# Designing a minibinder for a DUF538 protein

The target is a DUF538 domain-containing protein from flowering plants (Mesangiospermae), and the sequence shown may be just one domain of it.

Target: MSLVTEQLKANAEFYQGDDICQEKTKLLLKEVGLPNGLLPLHDIIECGIVRETGFVWLKQKKSITHKFEKIGKLVTYATEVTAVVEPGKIKKLTGVKTKELLVWVSLSDIYLDDPPTGKITFQTPAGLYRSFPCSAFEVEETKHDKEENKEVKEVKAAANSETKESKLVRSQQRPYS

Starting binder, 75 residues: DEYEETYRQFKDFLPDLRKFMKVIEAAGGPGGLSPANKELLDDYMFTFRVFMAAEAAMPKKEADKMKAELRKFLQ

Here is the predicted structure of the unmutated complex.
């Protein structure tokens, strides 16, 4: 049973298709200051965000298991992942489990220290937690990605003074990388 | 149904924990463990706490099953 209803989608920034959802997910993580590799989903069917509450969802074709090599941990991501996102924190997380020896343990919260220390903490619903370096969850940006992002910012800033709708144009331009 | 899965995982975990406790004993205590085995000790301790937290959240009937397995382990 999906936690995301058609009524919820009507009230959200809603996107369909892998390319746009990958882009929007990366932007959201950057916006809230979380590592860019936290949500390594594949073949995303749809995603959305309710800006008023911070509620987000991602729906992918199949569940995946991802290994974070720097910490040697396996994490599963279900076909539907939901959360409430705020600066430095993901809470009310669903659809994500980490493997502890022989058992898959649900995660409910992922957060940075305040003030930041370079560590990120993963917490279970019962309040058990582990902390790791944030660097373990960063993925390298390609040279192409870095040049494209920088170029778009500078062009958008200049065009913004001329067009007044550069937010929408900027979003559309990223899918053509 | 989720309680039954947790119970099965706990039953499977305890024999592995017992084998590792023998490794600790052979090392003369936790301080004698290799760096790799000290990391494994941390993993066993965390996983044990996961099961204890799950047991504390269970209805009495299901929690009693887990407590019985723990008693068997401690003897």
């Amino acid at each position: 049973m999906s936690l995301v209803t058609e009524q919820l989608k009507a009230n959200a920034e809603f996107y369909q298709g892998d390319d746009i959802c990958q882009e929007k997910t990366k932007l959201l993580l950057k916006e809230v200051g979380l590592p860019n590799g936290l949500l390594p989903l594949h073949d995303i069917i749809e995603c959305g965000i309710v800006r008023e509450t911070g509620f987000v969802w991602l729906k992918q074709k199949k569940s995946i298991t991802h290994k974070f090599e720097k910490i040697g941990k396996l994490v599963t991501y279900a076909t539907e992942v939901t959360a409430v996102v705020e600066p430095g924190k993901i809470k009310k997380l669903t659809g994500v489990k980490t493997k502890e020896l022989l058992v898959w343990v649900s995660l409910s919260d992922i957060y940075l220290d305040d003030p930041p220390t370079g560590k990120i903490t993963f917490q279970t619903p019962a309040g058990l937690y582990r902390s790791f370096p944030c660097s373990a969850f960063e993925v390298e940006e390609t040279k192409h990605d870095k040049e494209e992002n920088k170029e778009v910012k500078e062009v958008k800033a200049a065009a913004n003074s001329e067009t007044k709708e550069s937010k929408l144009v900027r979003s559309q331009q990223r899918p053509y990388s | 149904d989720e309680y039954e899965e947790t119970y099965r995982q706990f039953k499977d975990f305890l024999p592995d924990l017992r084998k590792f406790m023998k490794v600790i004993e052979a090392a003369g205590g936790p301080g004698g463990l290799s760096p790799a085995n000290k990391e494994l000790l941390d993993d066993y301790m965390f996983t044990f706490r996961v099961f204890m937290a799950a047991e504390a959240a269970m209805p009495k009937k299901e929690a009693d099953k887990m407590k019985a397995e723990l008693r068997k382990f401690l003897q």

The target's site consists of strand residues Glu100, Val103, Trp104, Val105, Thr124, Leu128, Tyr129 and Arg130, with loop residues Leu101, Leu102 and Ala126. All structures and outcomes here are computed, not measured, so real binding may differ. Each mutant is made from, and compared with, the baseline: the best binder so far.

## Mutant 1

Problem: What does F46Y/R49F/A53V, in helix 2, do to the complex?

Solution: It is predicted to destabilize it. In the baseline, Phe46 lies against the target's Glu100, Leu128, Tyr129 and Arg130, Arg49 rests on target Leu128, and Ala53 grazes target Ala126 and Leu128. The added bulk may crowd this patch, but the mutant cannot be placed reliably. The starting design stays.

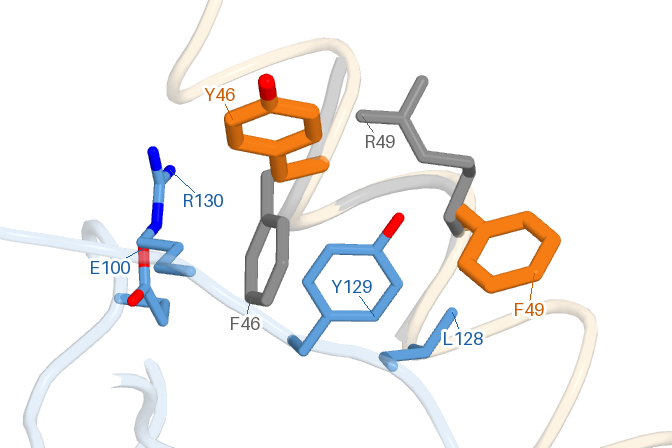
F46Y/R49F overlaid on the baseline pose near target Glu100, Leu128, Tyr129 and Arg130, with old side chains gray, new ones orange and target residues blue. These views use one predicted model apiece and draw its polar contacts as dashes; the text follows the consensus of the predictions, so the two can differ.

## Mutant 2

Problem: How does D12E/D42E/F51Y, spanning helices 1 and 2, fare?

Solution: Predicted stability falls, so it is dropped. Asp12 and Asp42 originally skim the target's Leu102 and Arg130 respectively, while Phe51 sits on target Val103. A hydroxyl may suit that nonpolar contact poorly, though the new pose is too uncertain to tell.

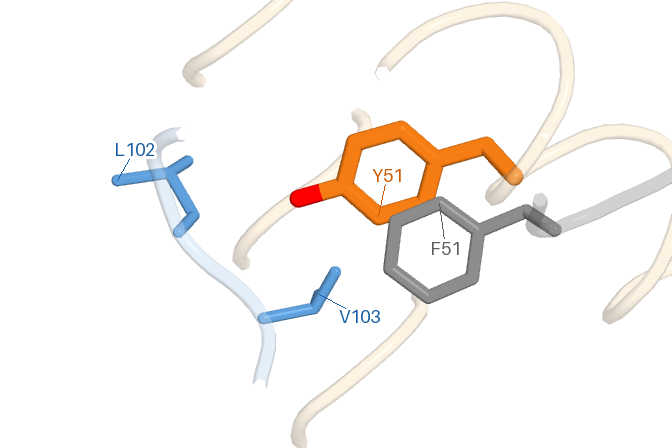
F51Y beside target Leu102 and Val103.

## Mutant 3

Problem: What follows from Q9I/A53Y?

Solution: The pair is predicted to destabilize the complex and is discarded. Gln9, in helix 1, leans on target Val103, and isoleucine removes its hydrogen-bonding amide. Tyrosine may be too large where Ala53 approaches target Ala126 and Leu128. No dependable structure emerges to test either idea.

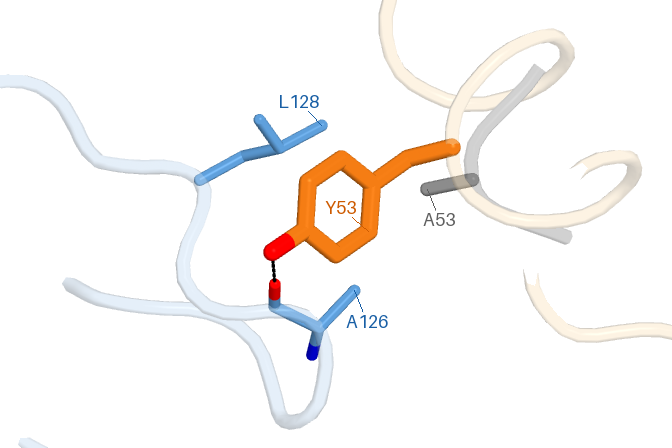
A53Y beside target Ala126 and Leu128.

## Mutant 4

Problem: How does the complex respond to D16N/D43N/Y44V?

Solution: The model predicts destabilization, and the baseline stands. Asp16, in helix 1, brushes target Leu102. In helix 2, Asp43 forms salt bridges with target Lys73 and Arg130, despite nearby target Glu100, and joins Tyr44 against target Leu101. Asparagine cannot form salt bridges and valine offers less surface. Either could matter, but the new contacts are unresolved.

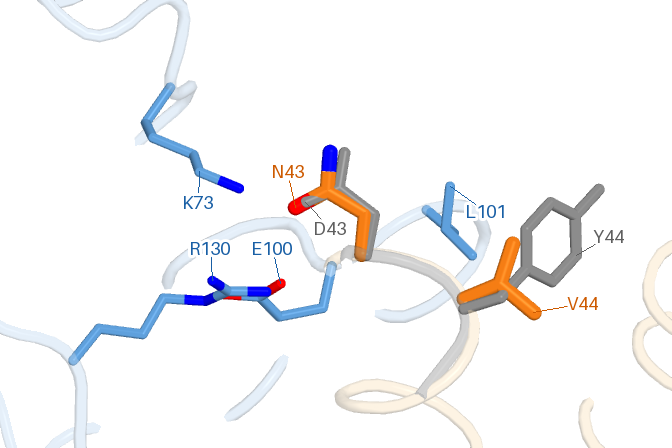
D43N/Y44V overlaid on the baseline pose near target Lys73, Glu100, Leu101 and Arg130.

## Mutant 5

Problem: What is the effect of F13L/F51K?

Solution: It is predicted to destabilize the complex strongly and is set aside. Phe13, in helix 1, lightly meets target Leu101 and Leu102, and Phe51 covers target Val103. Putting a charge against valine is a plausible cost, although the mutant has no trustworthy pose and F13L may contribute.

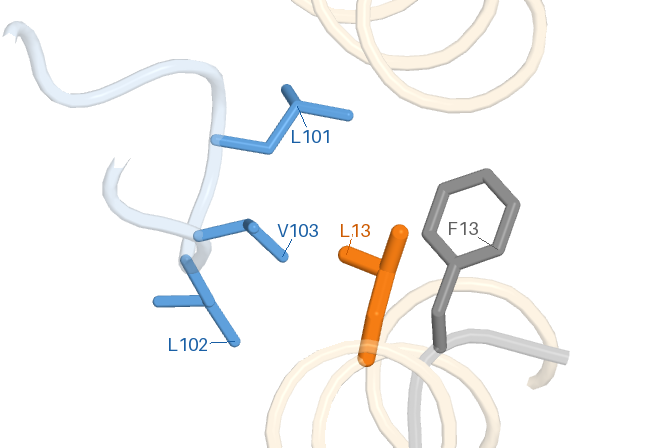
F13L beside target Leu101, Leu102 and Val103.

## Mutant 6

Problem: Where does Y44L/A53M leave the design?

Solution: The complex is predicted to be less stable, so neither mutation is kept. Leucine replaces the ring lying on target Leu101, and methionine lengthens the side chain facing target Ala126 and Leu128. The new arrangement is uncertain. Every larger residue tried at binder position 53 accompanies a loss, hinting at limited room, but none is tested alone.

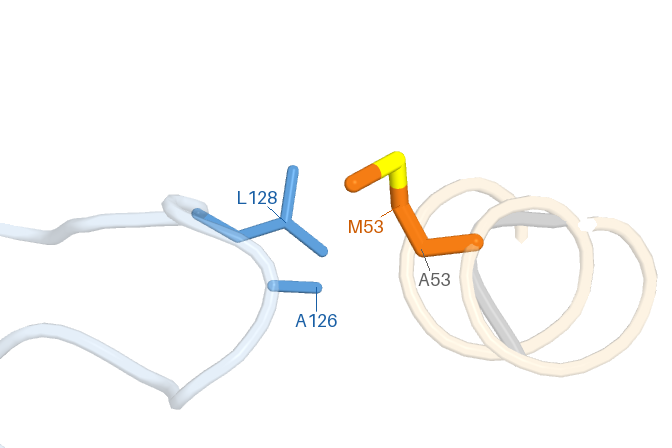
A53M overlaid on the baseline pose near target Ala126 and Leu128.

## Mutant 7

Problem: What does Y44F/R49L/V50A bring?

Solution: It brings predicted destabilization and is not retained. Tyr44 contacts target Leu101, Arg49 target Leu128, and Val50 target Val105 and Leu128. Alanine could leave a gap in this hydrophobic patch, an inference only, since the model cannot settle the mutant's position.

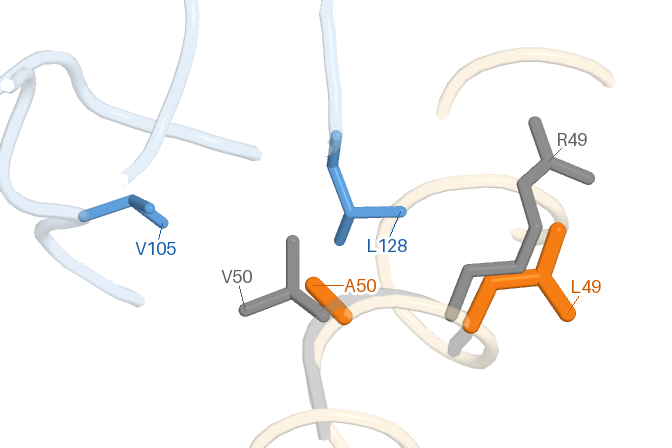
V50A/R49L overlaid on the baseline pose near target Val105 and Leu128.

## Mutant 8

Problem: How does Y7F/P15A, in helix 1, affect the complex?

Solution: It is predicted to stabilize the complex and becomes the baseline. Neither position holds a steady target contact before or after, but the binder's Gln9 now reaches target Leu102. A subtle adjustment of helix 1 is possible; the contacts do not show which mutation helps.

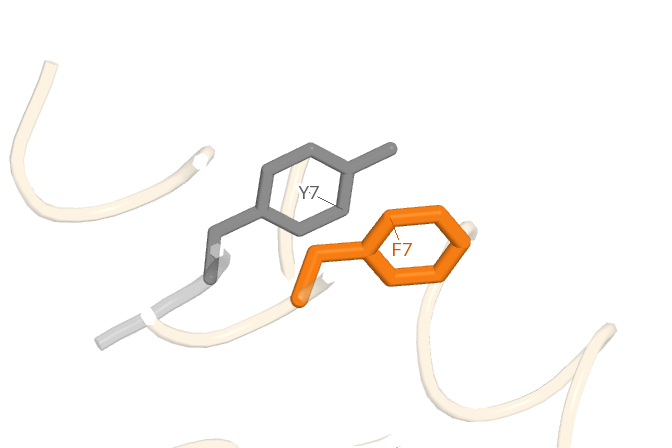
Y7F, with no target residue near enough to draw.

## Mutant 9

Problem: What happens with D12A/Y44H?

Solution: A large destabilization is predicted, and mutant 8 remains the baseline. Alanine removes a charge at the edge of target Leu102, while histidine puts a smaller, more polar ring where Tyr44 meets target Leu101. Lacking a reliable pose, the loss goes unexplained.

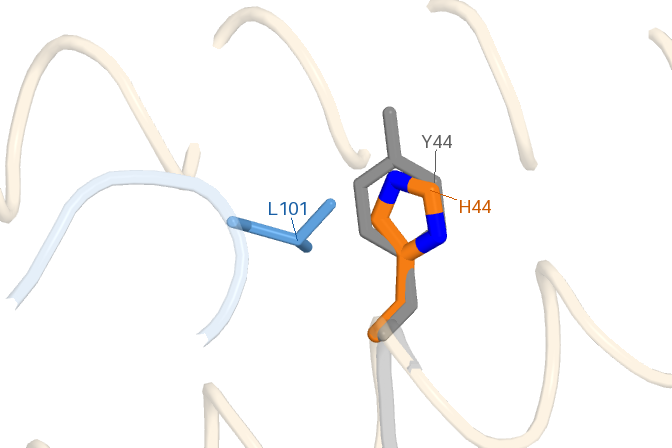
Y44H beside target Leu101.

## Mutant 10

Problem: What comes of D16V/R49L?

Solution: It is predicted to destabilize the complex greatly and is dropped. Val16 only skims target Leu102, as aspartate does, and Leu49 keeps arginine's contact with target Leu128. Elsewhere, the binder's Asp42 gains a salt bridge to target Arg130, but its Gln9 leaves target Leu102 and its Asp43 leaves target Leu101. The greasier side chains find no new partners and may shift the fit.

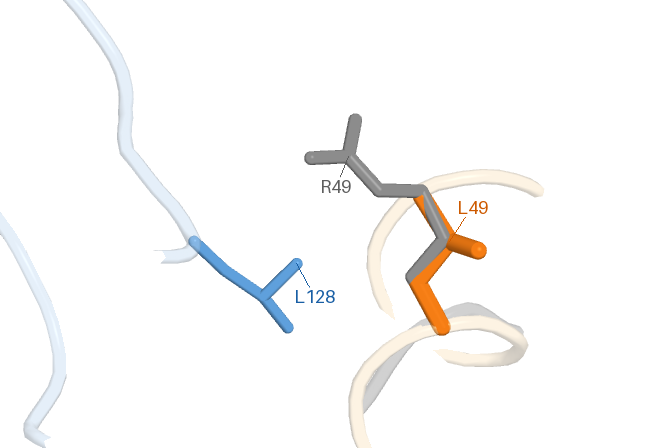
R49L beside target Leu128.

## Mutant 11

Problem: How does E25K/Y44H/T47V compare with the baseline?

Solution: Predicted stability is essentially unchanged, so the baseline stays. Position 25, in helix 1, has no lasting target contact with either charge. His44 retains target Leu101, and Val47, in helix 2, adds target Glu100 to threonine's contact with Leu101. Against target Leu102, the binder's Asp16 takes over from Gln9.

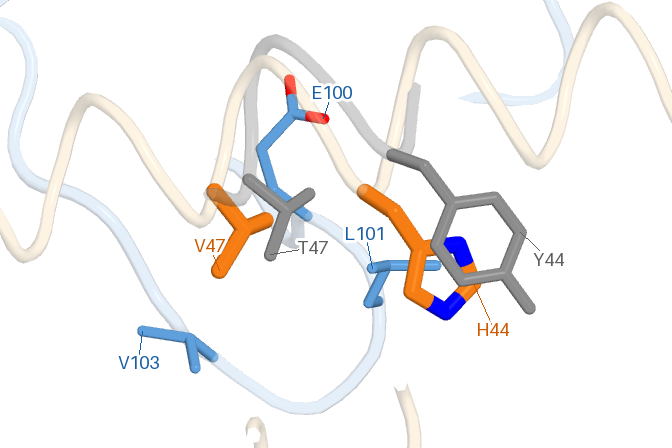
T47V/Y44H beside target Glu100, Leu101 and Val103.

## Mutant 12

Problem: What does Y44H/T47V do on its own?

Solution: It too leaves predicted stability about level and is not adopted, suggesting that E25K matters little. His44 stays on target Leu101, and Val47 spans target Glu100, Leu101 and Val103. The binder's Asp16 again replaces Gln9 at target Leu102, while its Phe13 loses target Leu101. Gains and losses may cancel.

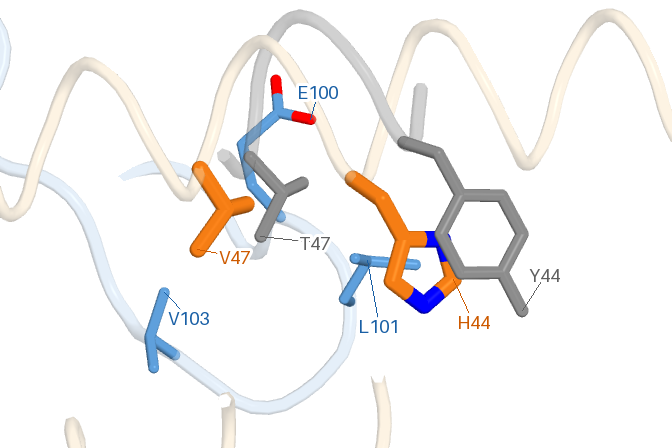
T47V/Y44H with target Glu100, Leu101 and Val103.

## Mutant 13

Problem: What is the result of A15P/T47V/E55M?

Solution: The combination is predicted to stabilize the complex and is carried forward. Valine swaps threonine's hydroxyl for a methyl and extends the contact from target Leu101 to Glu100 and Val103. Neither position 15, now proline again, nor position 55 in helix 2 steadily touches the target before or after.

The binder's Gln9 gains a hydrogen bond to the backbone of target Trp104 while leaving target Leu102. Its Phe13 loses target Leu101, and its Asp43 loses the salt bridge to target Lys73. The hydrogen bond and wider nonpolar contact may outweigh these losses, but earlier Val47 mutants are neutral, so no single mutation earns the credit.

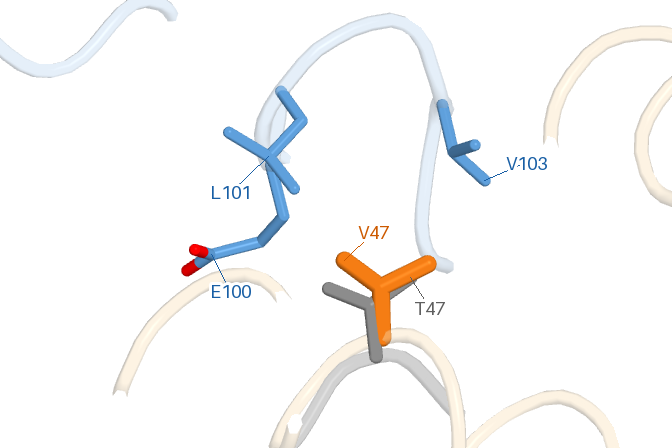
T47V near target Glu100, Leu101 and Val103, with the old binder overlaid on the new pose.

## Mutant 14

Problem: How does D42N/Y44F, in helix 2, perform?

Solution: The model predicts marked destabilization, leaving mutant 13 as the baseline. Asn42 grazes target Arg130 just as aspartate does, and Phe44 keeps target Leu101, but the binder's Gln9 slips off target Val103. Losing a charge near the arginine or the ring's hydroxyl could matter; the contacts hardly explain so large a drop.

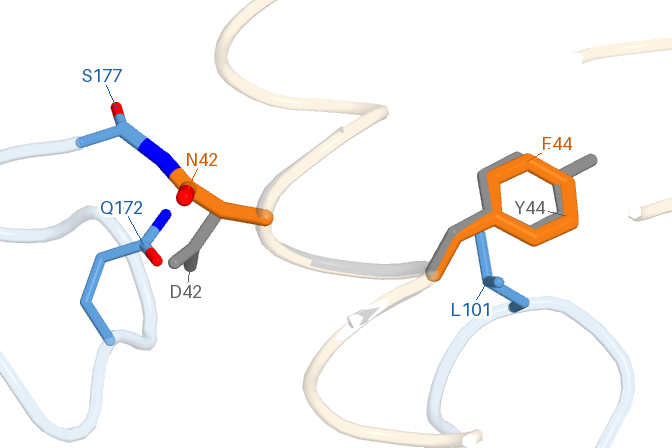
D42N/Y44F with target Leu101, Gln172 and Ser177, the old binder overlaid on the new pose.

## Mutant 15

Problem: What does D12A/Y44H do on this baseline?

Solution: Here it is predicted to stabilize the complex, and it is kept. Ala12 lightly touches target Leu102, where Asp12 now has no steady contact, and His44 preserves tyrosine's contact with target Leu101. These small differences do not explain the gain. The same pair is strongly unfavorable in mutant 9, so its effect apparently depends on the background supplied by A15P/T47V/E55M.

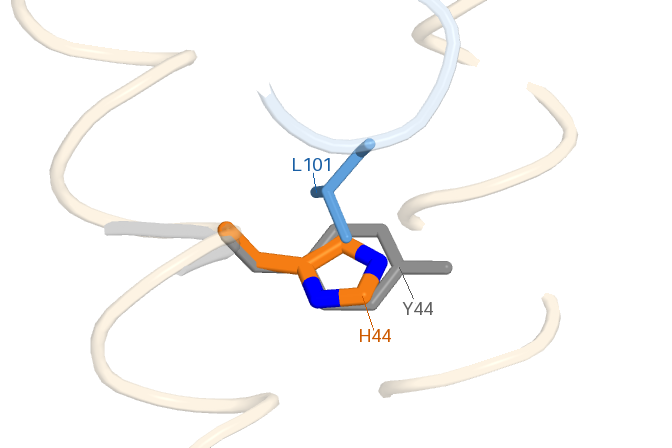
Y44H next to target Leu101.

## The best design

Mutant 15 is the best overall, carrying Y7F/D12A/Y44H/T47V/E55M relative to the start. Its complex is predicted to be far more stable, with a confidently modelled interface.

Final binder: DEYEETFRQFKAFLPDLRKFMKVIEAAGGPGGLSPANKELLDDHMFVFRVFMAAMAAMPKKEADKMKAELRKFLQ

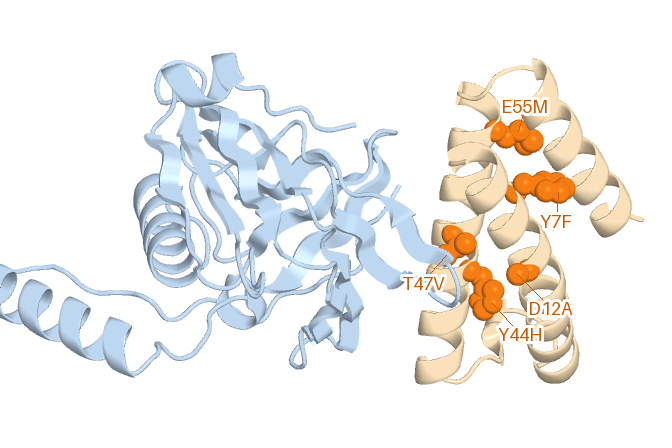
The final complex, with the target pale blue, the binder pale orange and side chains that differ from the start as orange spheres.

## What this target wants

The predictions favor a largely nonpolar face on binder helix 2. Phe46 lies across target Glu100, Leu128, Tyr129 and Arg130. Val47 covers target Glu100, Leu101 and Val103, Val50 meets target Val105 and Leu128, and Phe51 rests on target Val103.

Polar binder residues complete the interface. Gln9 contacts target Val103 and hydrogen-bonds to the Trp104 backbone, Asp43 pairs with target Arg130, Arg49 lies along target Leu128, and Asp16 meets target Leu102. Position 44 suits a ring with a polar group against target Leu101, with histidine favored alongside Ala12 only in the final background.

The predictions disfavor mutants that enlarge Ala53, shrink Val50, add polarity at Phe46 or Phe51, neutralize Asp42 or Asp43, or make Gln9, Asp16 or Arg49 hydrophobic. Each warning comes from combined mutations, so it is provisional, and a pair that is unfavorable on one baseline can be worth retesting on another.